The target was a glutathione S-transferase from Pseudomonadota.

Target sequence: MKLIGSLTSPYVRKVRVVMAEKKLDYQLELENVWSPDSQIQQFNPLGKVPCLIMEDGGALFDSRVIVEYLDTLSPVARLIPQSGRDRAAVKCWEAIADGMQDACVAIVRENARPEAQRSPDWIERQYSKIHAALRAMEDSLGENAHCMGVNYTLADIAVGCALSYLDLRFAALNWRHDHANLARLDEKLAARPSFMDTAPPPAA

Starting minibinder sequence: GEEEERRRERAEARELLLEAEDLMEQHPGDSEAREFYREYDRFVLLPREEKRRRFEEVRREFDELRERVRRR

The two are predicted to dock like this:
Amino acid sequence: MKLIGSLTSPYVRKVRVVMAEKKLDYQLELENVWSPDSQIQQFNPLGKVPCLIMEDGGALFDSRVIVEYLDTLSPVARLIPQSGRDRAAVKCWEAIADGMQDACVAIVRENARPEAQRSPDWIERQYSKIHAALRAMEDSLGENAHCMGVNYTLADIAVGCALSYLDLRFAALNWRHDHANLARLDEKLAARPSFMDTAPPPAA
Amino acid sequence: GEEEERRRERAEARELLLEAEDLMEQHPGDSEAREFYREYDRFVLLPREEKRRRFEEVRREFDELRERVRRR
Repeated sequence: MKLIGSLTSPYVRKVRVVMAEKKLDYQLELENVWSPDSQIQQFNPLGKVPCLIMEDGGALFDSRVIVEYLDTLSPVARLIPQSGRDRAAVKCWEAIADGMQDACVAIVRENARPEAQRSPDWIERQYSKIHAALRAMEDSLGENAHCMGVNYTLADIAVGCALSYLDLRFAALNWRHDHANLARLDEKLAARPSFMDTAPPPAA
Repeated sequence: GEEEERRRERAEARELLLEAEDLMEQHPGDSEAREFYREYDRFVLLPREEKRRRFEEVRREFDELRERVRRR
């Protein structure tokens, strides 16, 4: 399998962490989707990473579809529950974590525009989403070992990737200051081989 | 100590990766910005000693590139 991605995308990292947890082999192909030379649209019409190219040449996207597929490939480290309620809860955790990352990316994109064209109100609204997501995840995690309680799931992977992205691009938020439960989870996740081996380069 | 020095080296290299990514995204038609990002992606994966030896030159090259691109 070939994964088209980047080294700094938290959505790509989520896929790579799942690959590592499930002991799946893949080739990472680095793609600059902003380049006129990019061929990503041949596989994903939205021109986004991650994109998984399977052995038969079929393409899967986005990160949510890819991780669901990958979890079916091996019984090792089942990450997504098969029951309706527990599965839905894991997918809601993923949705909050991905949604926080979406707000972060929206700010990064807005700040890439010429200053006169930026909307401060738009940026403030994105920050409000980040803070709301952090509060919701902090409260839902509580003193639990993992997002779903005892078991390590895709929920923890999605949250860990999102929190690490805040460290990468939004260090000034000091998110740990008001989110001790998430800080505890993040420290534990960062010690996993899957997280160490996929950290934004150069690796910690 | 050695661990603190490694941590600082990683932080500096990571910061440049983010700056190169931002420059390319802000100037998507600029071939120099795109090529620097592509080359730097490979650079960050090199052995530590090679990165230590070359980093200051690579950073200087980027700073000069960024000035040229932003003036266009």

All structures and binding outcomes here are predictions, with no experimental measurements behind them.

## Step 1: R34Y

Binder R34, in helix 2, hydrogen-bonded to target S35 and lay against S35 and P36. In silico, the R34Y variant's affinity declined relative to the starting design. No reliable binding pose emerged, but a rigid aromatic ring may fit poorly beside this loop.

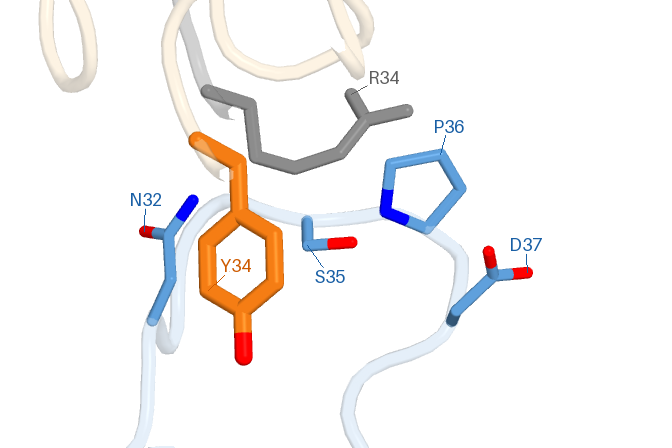
R34Y beside target N32, S35, P36 and D37, with the old side chain gray, the new one orange and target residues blue. Each close-up shows one of several predicted models, with close polar atoms joined by dashes; the description keeps to bonds found in a majority of the models.

## Step 2: A13I and E21L

In helix 1, binder A13 touched target P202, while E21 hydrogen-bonded to target T8 and formed a salt bridge with R169. Carrying A13I and E21L, the binder was predicted to be impaired relative to the start. Its placement was uncertain. Leucine can make neither polar interaction, a plausible cost, although A13I may also have contributed.

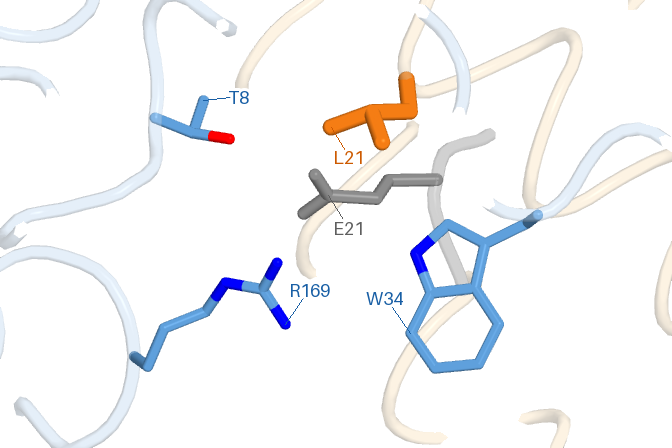
E21L with target T8, W34 and R169.

## Step 3: R14I and D22S

Binder R14, in helix 1, rested on target L168 and hydrogen-bonded to the backbone of P200 and P202; binder D22 formed a salt bridge with target R169. Variant R14I/D22S behaved as a compromised binder in the model, compared with the start. It had no dependable pose, and either substitution could have cost polar contacts.

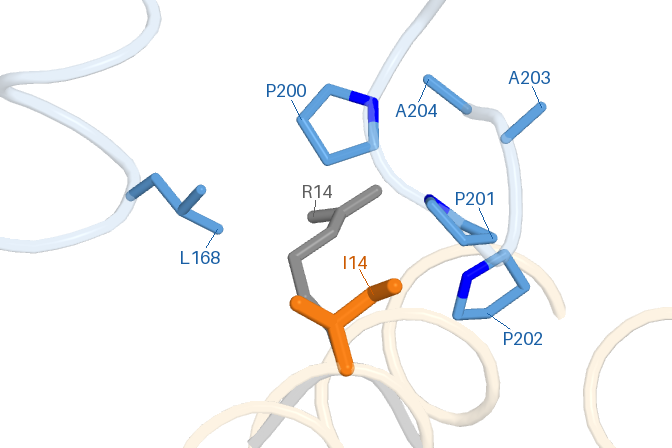
R14I, overlaid on the earlier pose, with target L168 and P200 to A204.

## Step 4: D22S

D22S alone replaced one of the two binder carboxylates paired with target R169. Computed affinity fell below that of the start. The bound geometry was unresolved, but serine is short and neutral, so losing the salt bridge was the likely cause.

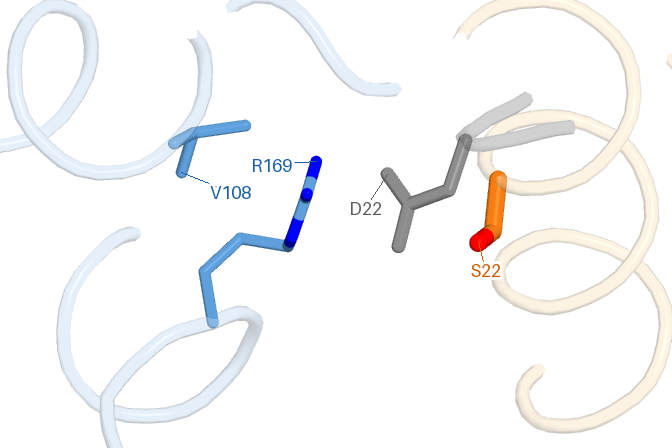
D22S with target V108 and R169.

## Step 5: A13Y and L18F

Binder A13 sat against target P202, and L18, further along helix 1, against target L168 and R169. With A13Y and L18F, predicted binding was weaker than at the start. No convincing pose was found. One or both rings may have crowded the interface.

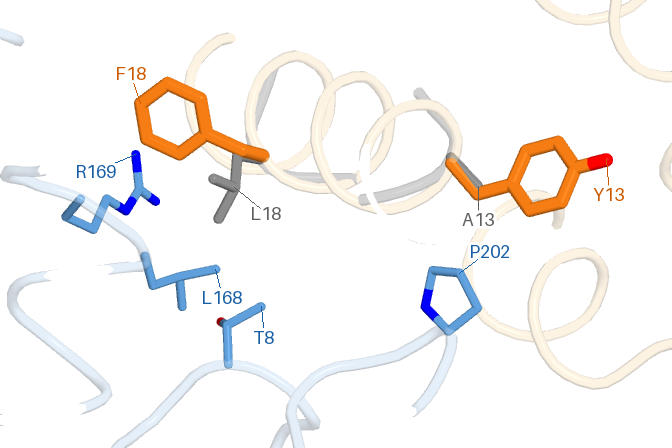
A13Y and L18F, overlaid on the earlier pose, with target T8, L168, R169 and P202.

## Step 6: L17T

Binder L17, in helix 1, packed against target T8. Variant L17T was modelled as a poorer binder than the start. Its contacts could not be assigned, but the smaller, more polar threonine probably covered T8 less well.

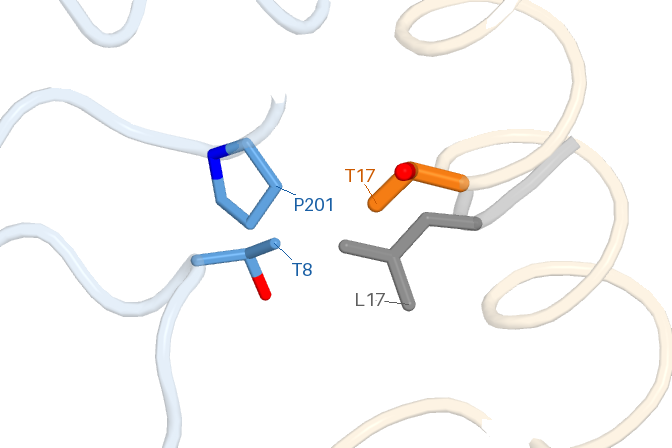
L17T with target T8 and P201.

## Step 7: E21F

E21F replaced the binder glutamate that linked target T8 and R169. In silico, affinity declined relative to the start, which remained the best design so far. Although the pose was uncertain, this single substitution suggested that hydrophobic bulk could not replace the hydrogen bond and salt bridge.

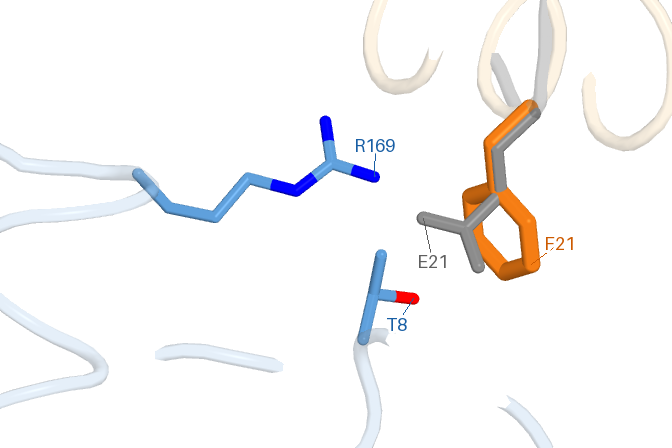
E21F, overlaid on the earlier pose, with target T8 and R169.

## Step 8: R34N

R34N shortened the helix 2 side chain that reached target S35 and P36. Carrying it, the binder was greatly improved in predicted binding over the start. Binder N34 still touched target S35 but now hydrogen-bonded to target N32, which binder Y37 also came to contact. A compact amide probably suited this loop better than arginine or tyrosine. R34N was carried forward.

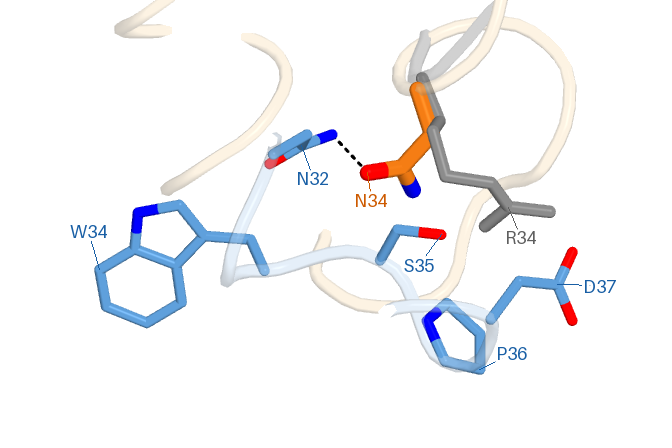
R34N with target N32, W34, S35, P36 and D37.

## Step 9: D22E and D63R

Binder D22 paired with target R169, whereas binder D63, in helix 3, had no consistent target contact. Variant D22E/D63R was predicted to be severely compromised relative to the best design so far. It lacked a reliable pose. Glutamate's extra length may have misplaced the charge, but an effect of the charge reversal at position 63 could not be excluded.

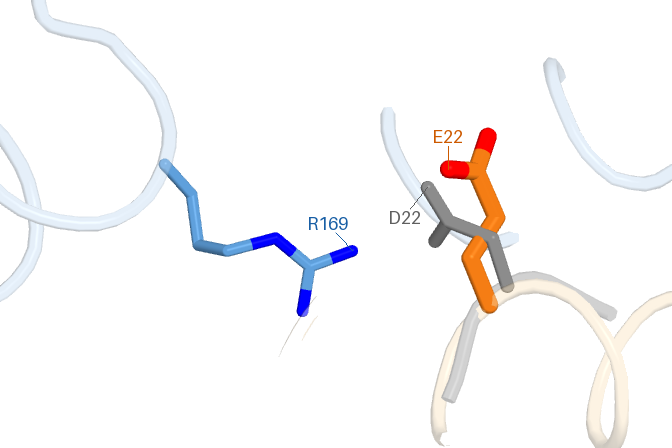
D22E with target R169.

## Step 10: R10I

Binder R10, in helix 1, hydrogen-bonded to the backbone of target P201 and touched A203. The R10I variant's computed affinity was on par with the best design so far. Isoleucine only grazed P201, and binder R48 lost contact with target A204, suggesting that these contacts with the target's tail added little. R10 was retained.

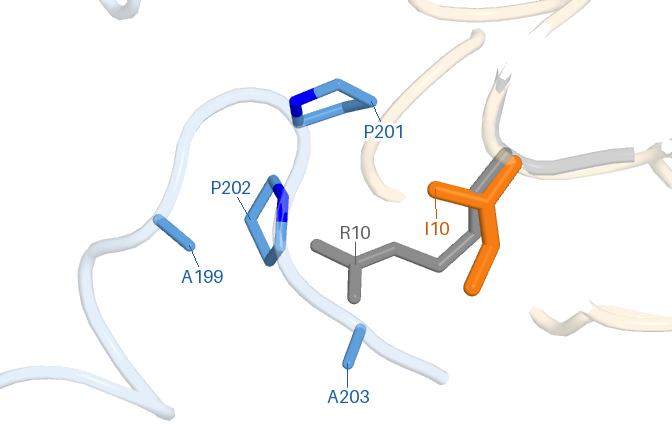
R10I with target A199, P201, P202 and A203.

## Step 11: E25L

Binder E25, in helix 1, lay against target W34, by now without its original hydrogen bond. With E25L, modelled binding was far stronger than in the best design so far. Leucine also contacted W34, and binder V44 gained packing against target L7 and P201. A nonpolar side chain was probably a better neighbour for the indole ring than a carboxylate, which is costly to shield from water. E25L was kept alongside R34N.

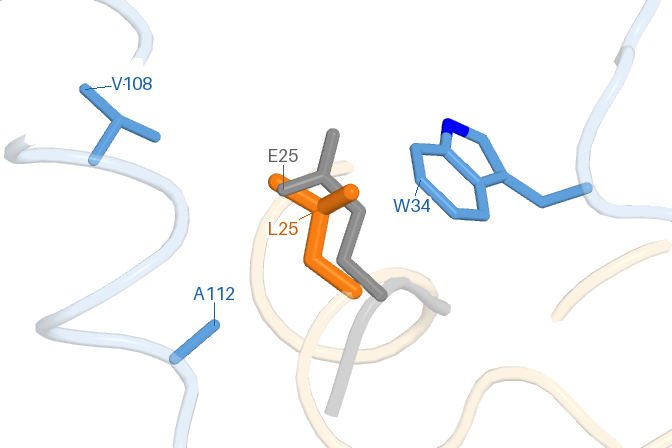
E25L with target W34, V108 and A112.

## Step 12: S31R

Binder S31, in helix 2, made no persistent contact with the target. Variant S31R behaved in the model as equivalent to the best design so far. The arginine formed a salt bridge with target D37, perhaps too exposed to water to give a net gain. The substitution was not kept.

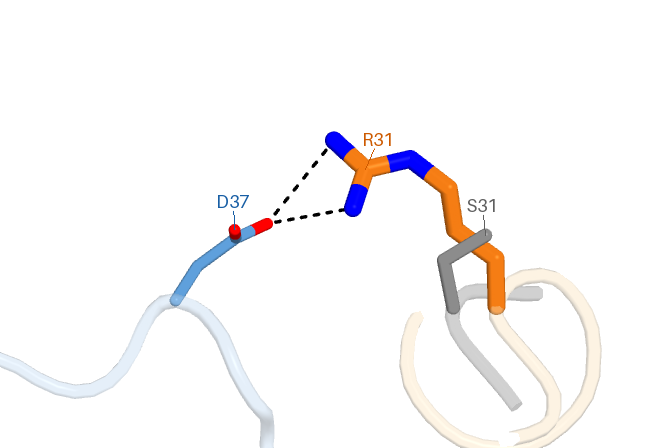
S31R with target D37.

## Step 13: R14A and E21Y

Binder R14 packed against target L168 and P201, while binder E21 engaged target T8 and R169. In silico, the R14A/E21Y variant's affinity dropped far below the best design so far. Alanine retained only P201. Tyrosine hydrogen-bonded to and lay against target W34, and binder L25 reached target A112. These gains apparently did not offset the lost contacts with L168, T8 and R169, though the two substitutions' shares could not be separated.

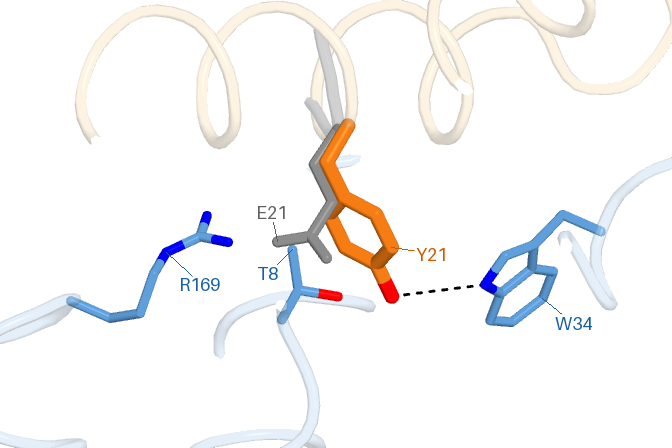
E21Y with target T8, W34 and R169.

## Step 14: R38H and D41E

In helix 2, binder R38 had no regular target partner, and D41 touched target L7 and L30. Carrying R38H and D41E, the binder was predicted to improve on the best design so far.

H38 lay along target L30, E31 and N32, hydrogen-bonding to the backbone of L30 and N32. E41 kept the aspartate's contacts, added target S6 and hydrogen-bonded to the L7 backbone. Binder M24 and Y37 left target N32, with Y37 now hydrogen-bonding to target T8, while binder R10 and N34 gained packing against target P201 and W34, respectively. The new backbone hydrogen bonds plausibly anchored helix 2, although neither substitution could be credited alone. Both were carried forward.

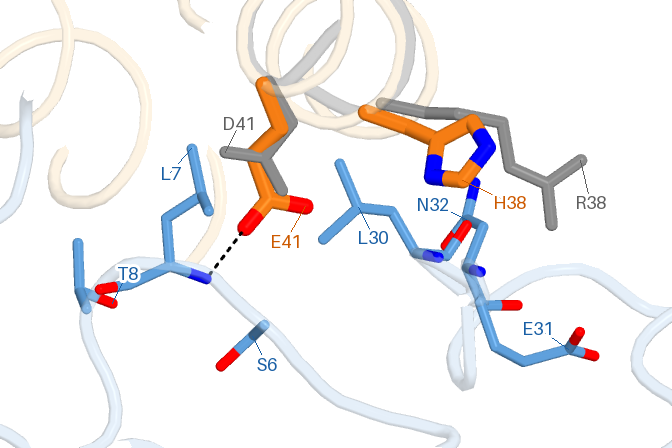
R38H and D41E with target S6, L7, T8, L30, E31 and N32.

## Step 15: E41R

Binder E41 contacted target S6, L7 and L30 and hydrogen-bonded to the L7 backbone. Variant E41R was modelled as a weaker binder than the best design so far. Arginine still touched L7 and L30 but bonded to the backbone of target E31 instead. Binder Y37 lost its hydrogen bond to target T8, and binder H38 its packing against E31. The site probably favored a hydrogen-bond acceptor, which arginine's side chain cannot supply.

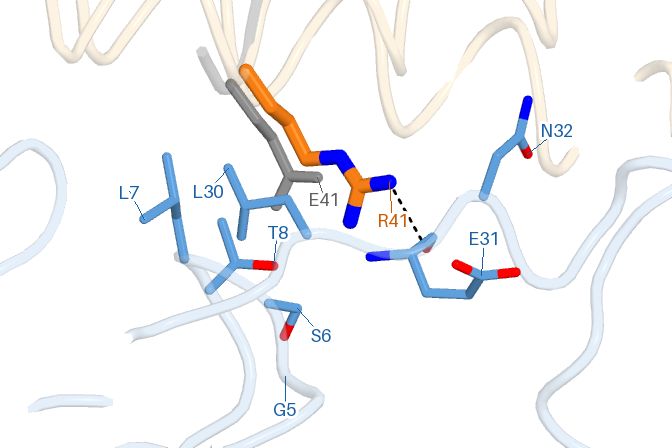
E41R with target G5 to T8 and L30 to N32.

## Step 16: E41Q

E41Q neutralized the same binder glutamate beside target S6, L7 and L30. Computed affinity was about level with the best design so far. Glutamine preserved those contacts and the L7 backbone hydrogen bond, although binder N34 lost its bond to target N32 and binder L45 its contact with target P202. Reach and hydrogen bonding seemed to matter more here than charge. E41 was retained.

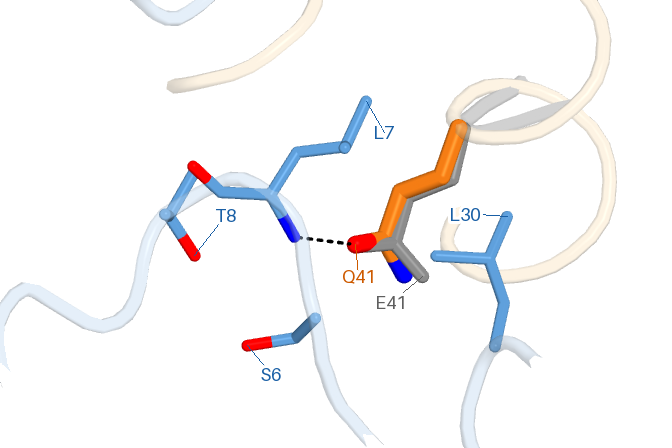
E41Q with target S6, L7, T8 and L30.

## What the predictions favored

The best design overall combined E25L, R34N, R38H and D41E, and was predicted to bind far better than the start.

Final sequence: GEEEERRRERAEARELLLEAEDLMLQHPGDSEANEFYHEYERFVLLPREEKRRRFEEVRREFDELRERVRRR

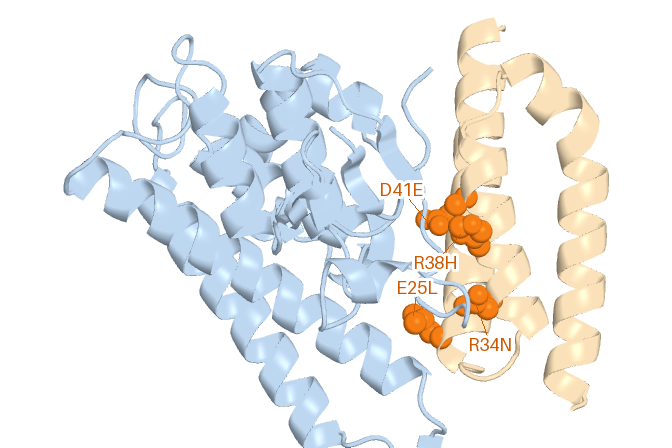
The final complex, with the target pale blue, the binder pale orange and side chains that differ from the start as orange spheres.

On binder helix 1, the predictions favored acidic E21 and D22 facing target R169, with R14, L17 and L18 packing around target T8, L168 and P201. Leucine was preferred over glutamate at binder position 25, although in the final complex M24 rather than L25 lay against target W34.

On helix 2, they favored polar side chains matched to the target's loops and backbone: a compact amide at 34, histidine at 38 (tested only together with D41E), and glutamate or glutamine at 41. Binder Y37 and R42 added hydrogen bonds to target T8 and the L30 backbone, while nonpolar binder V44 and L45 covered target L7, P201 and P202.

The predictions disfavored hydrophobic or aromatic residues at binder position 21, serine at 22, threonine at 17, tyrosine at 34 and arginine at 41. Larger residues at 13 and 18, replacement of R14, and D22E with D63R also fared worse, but were seen only in paired substitutions.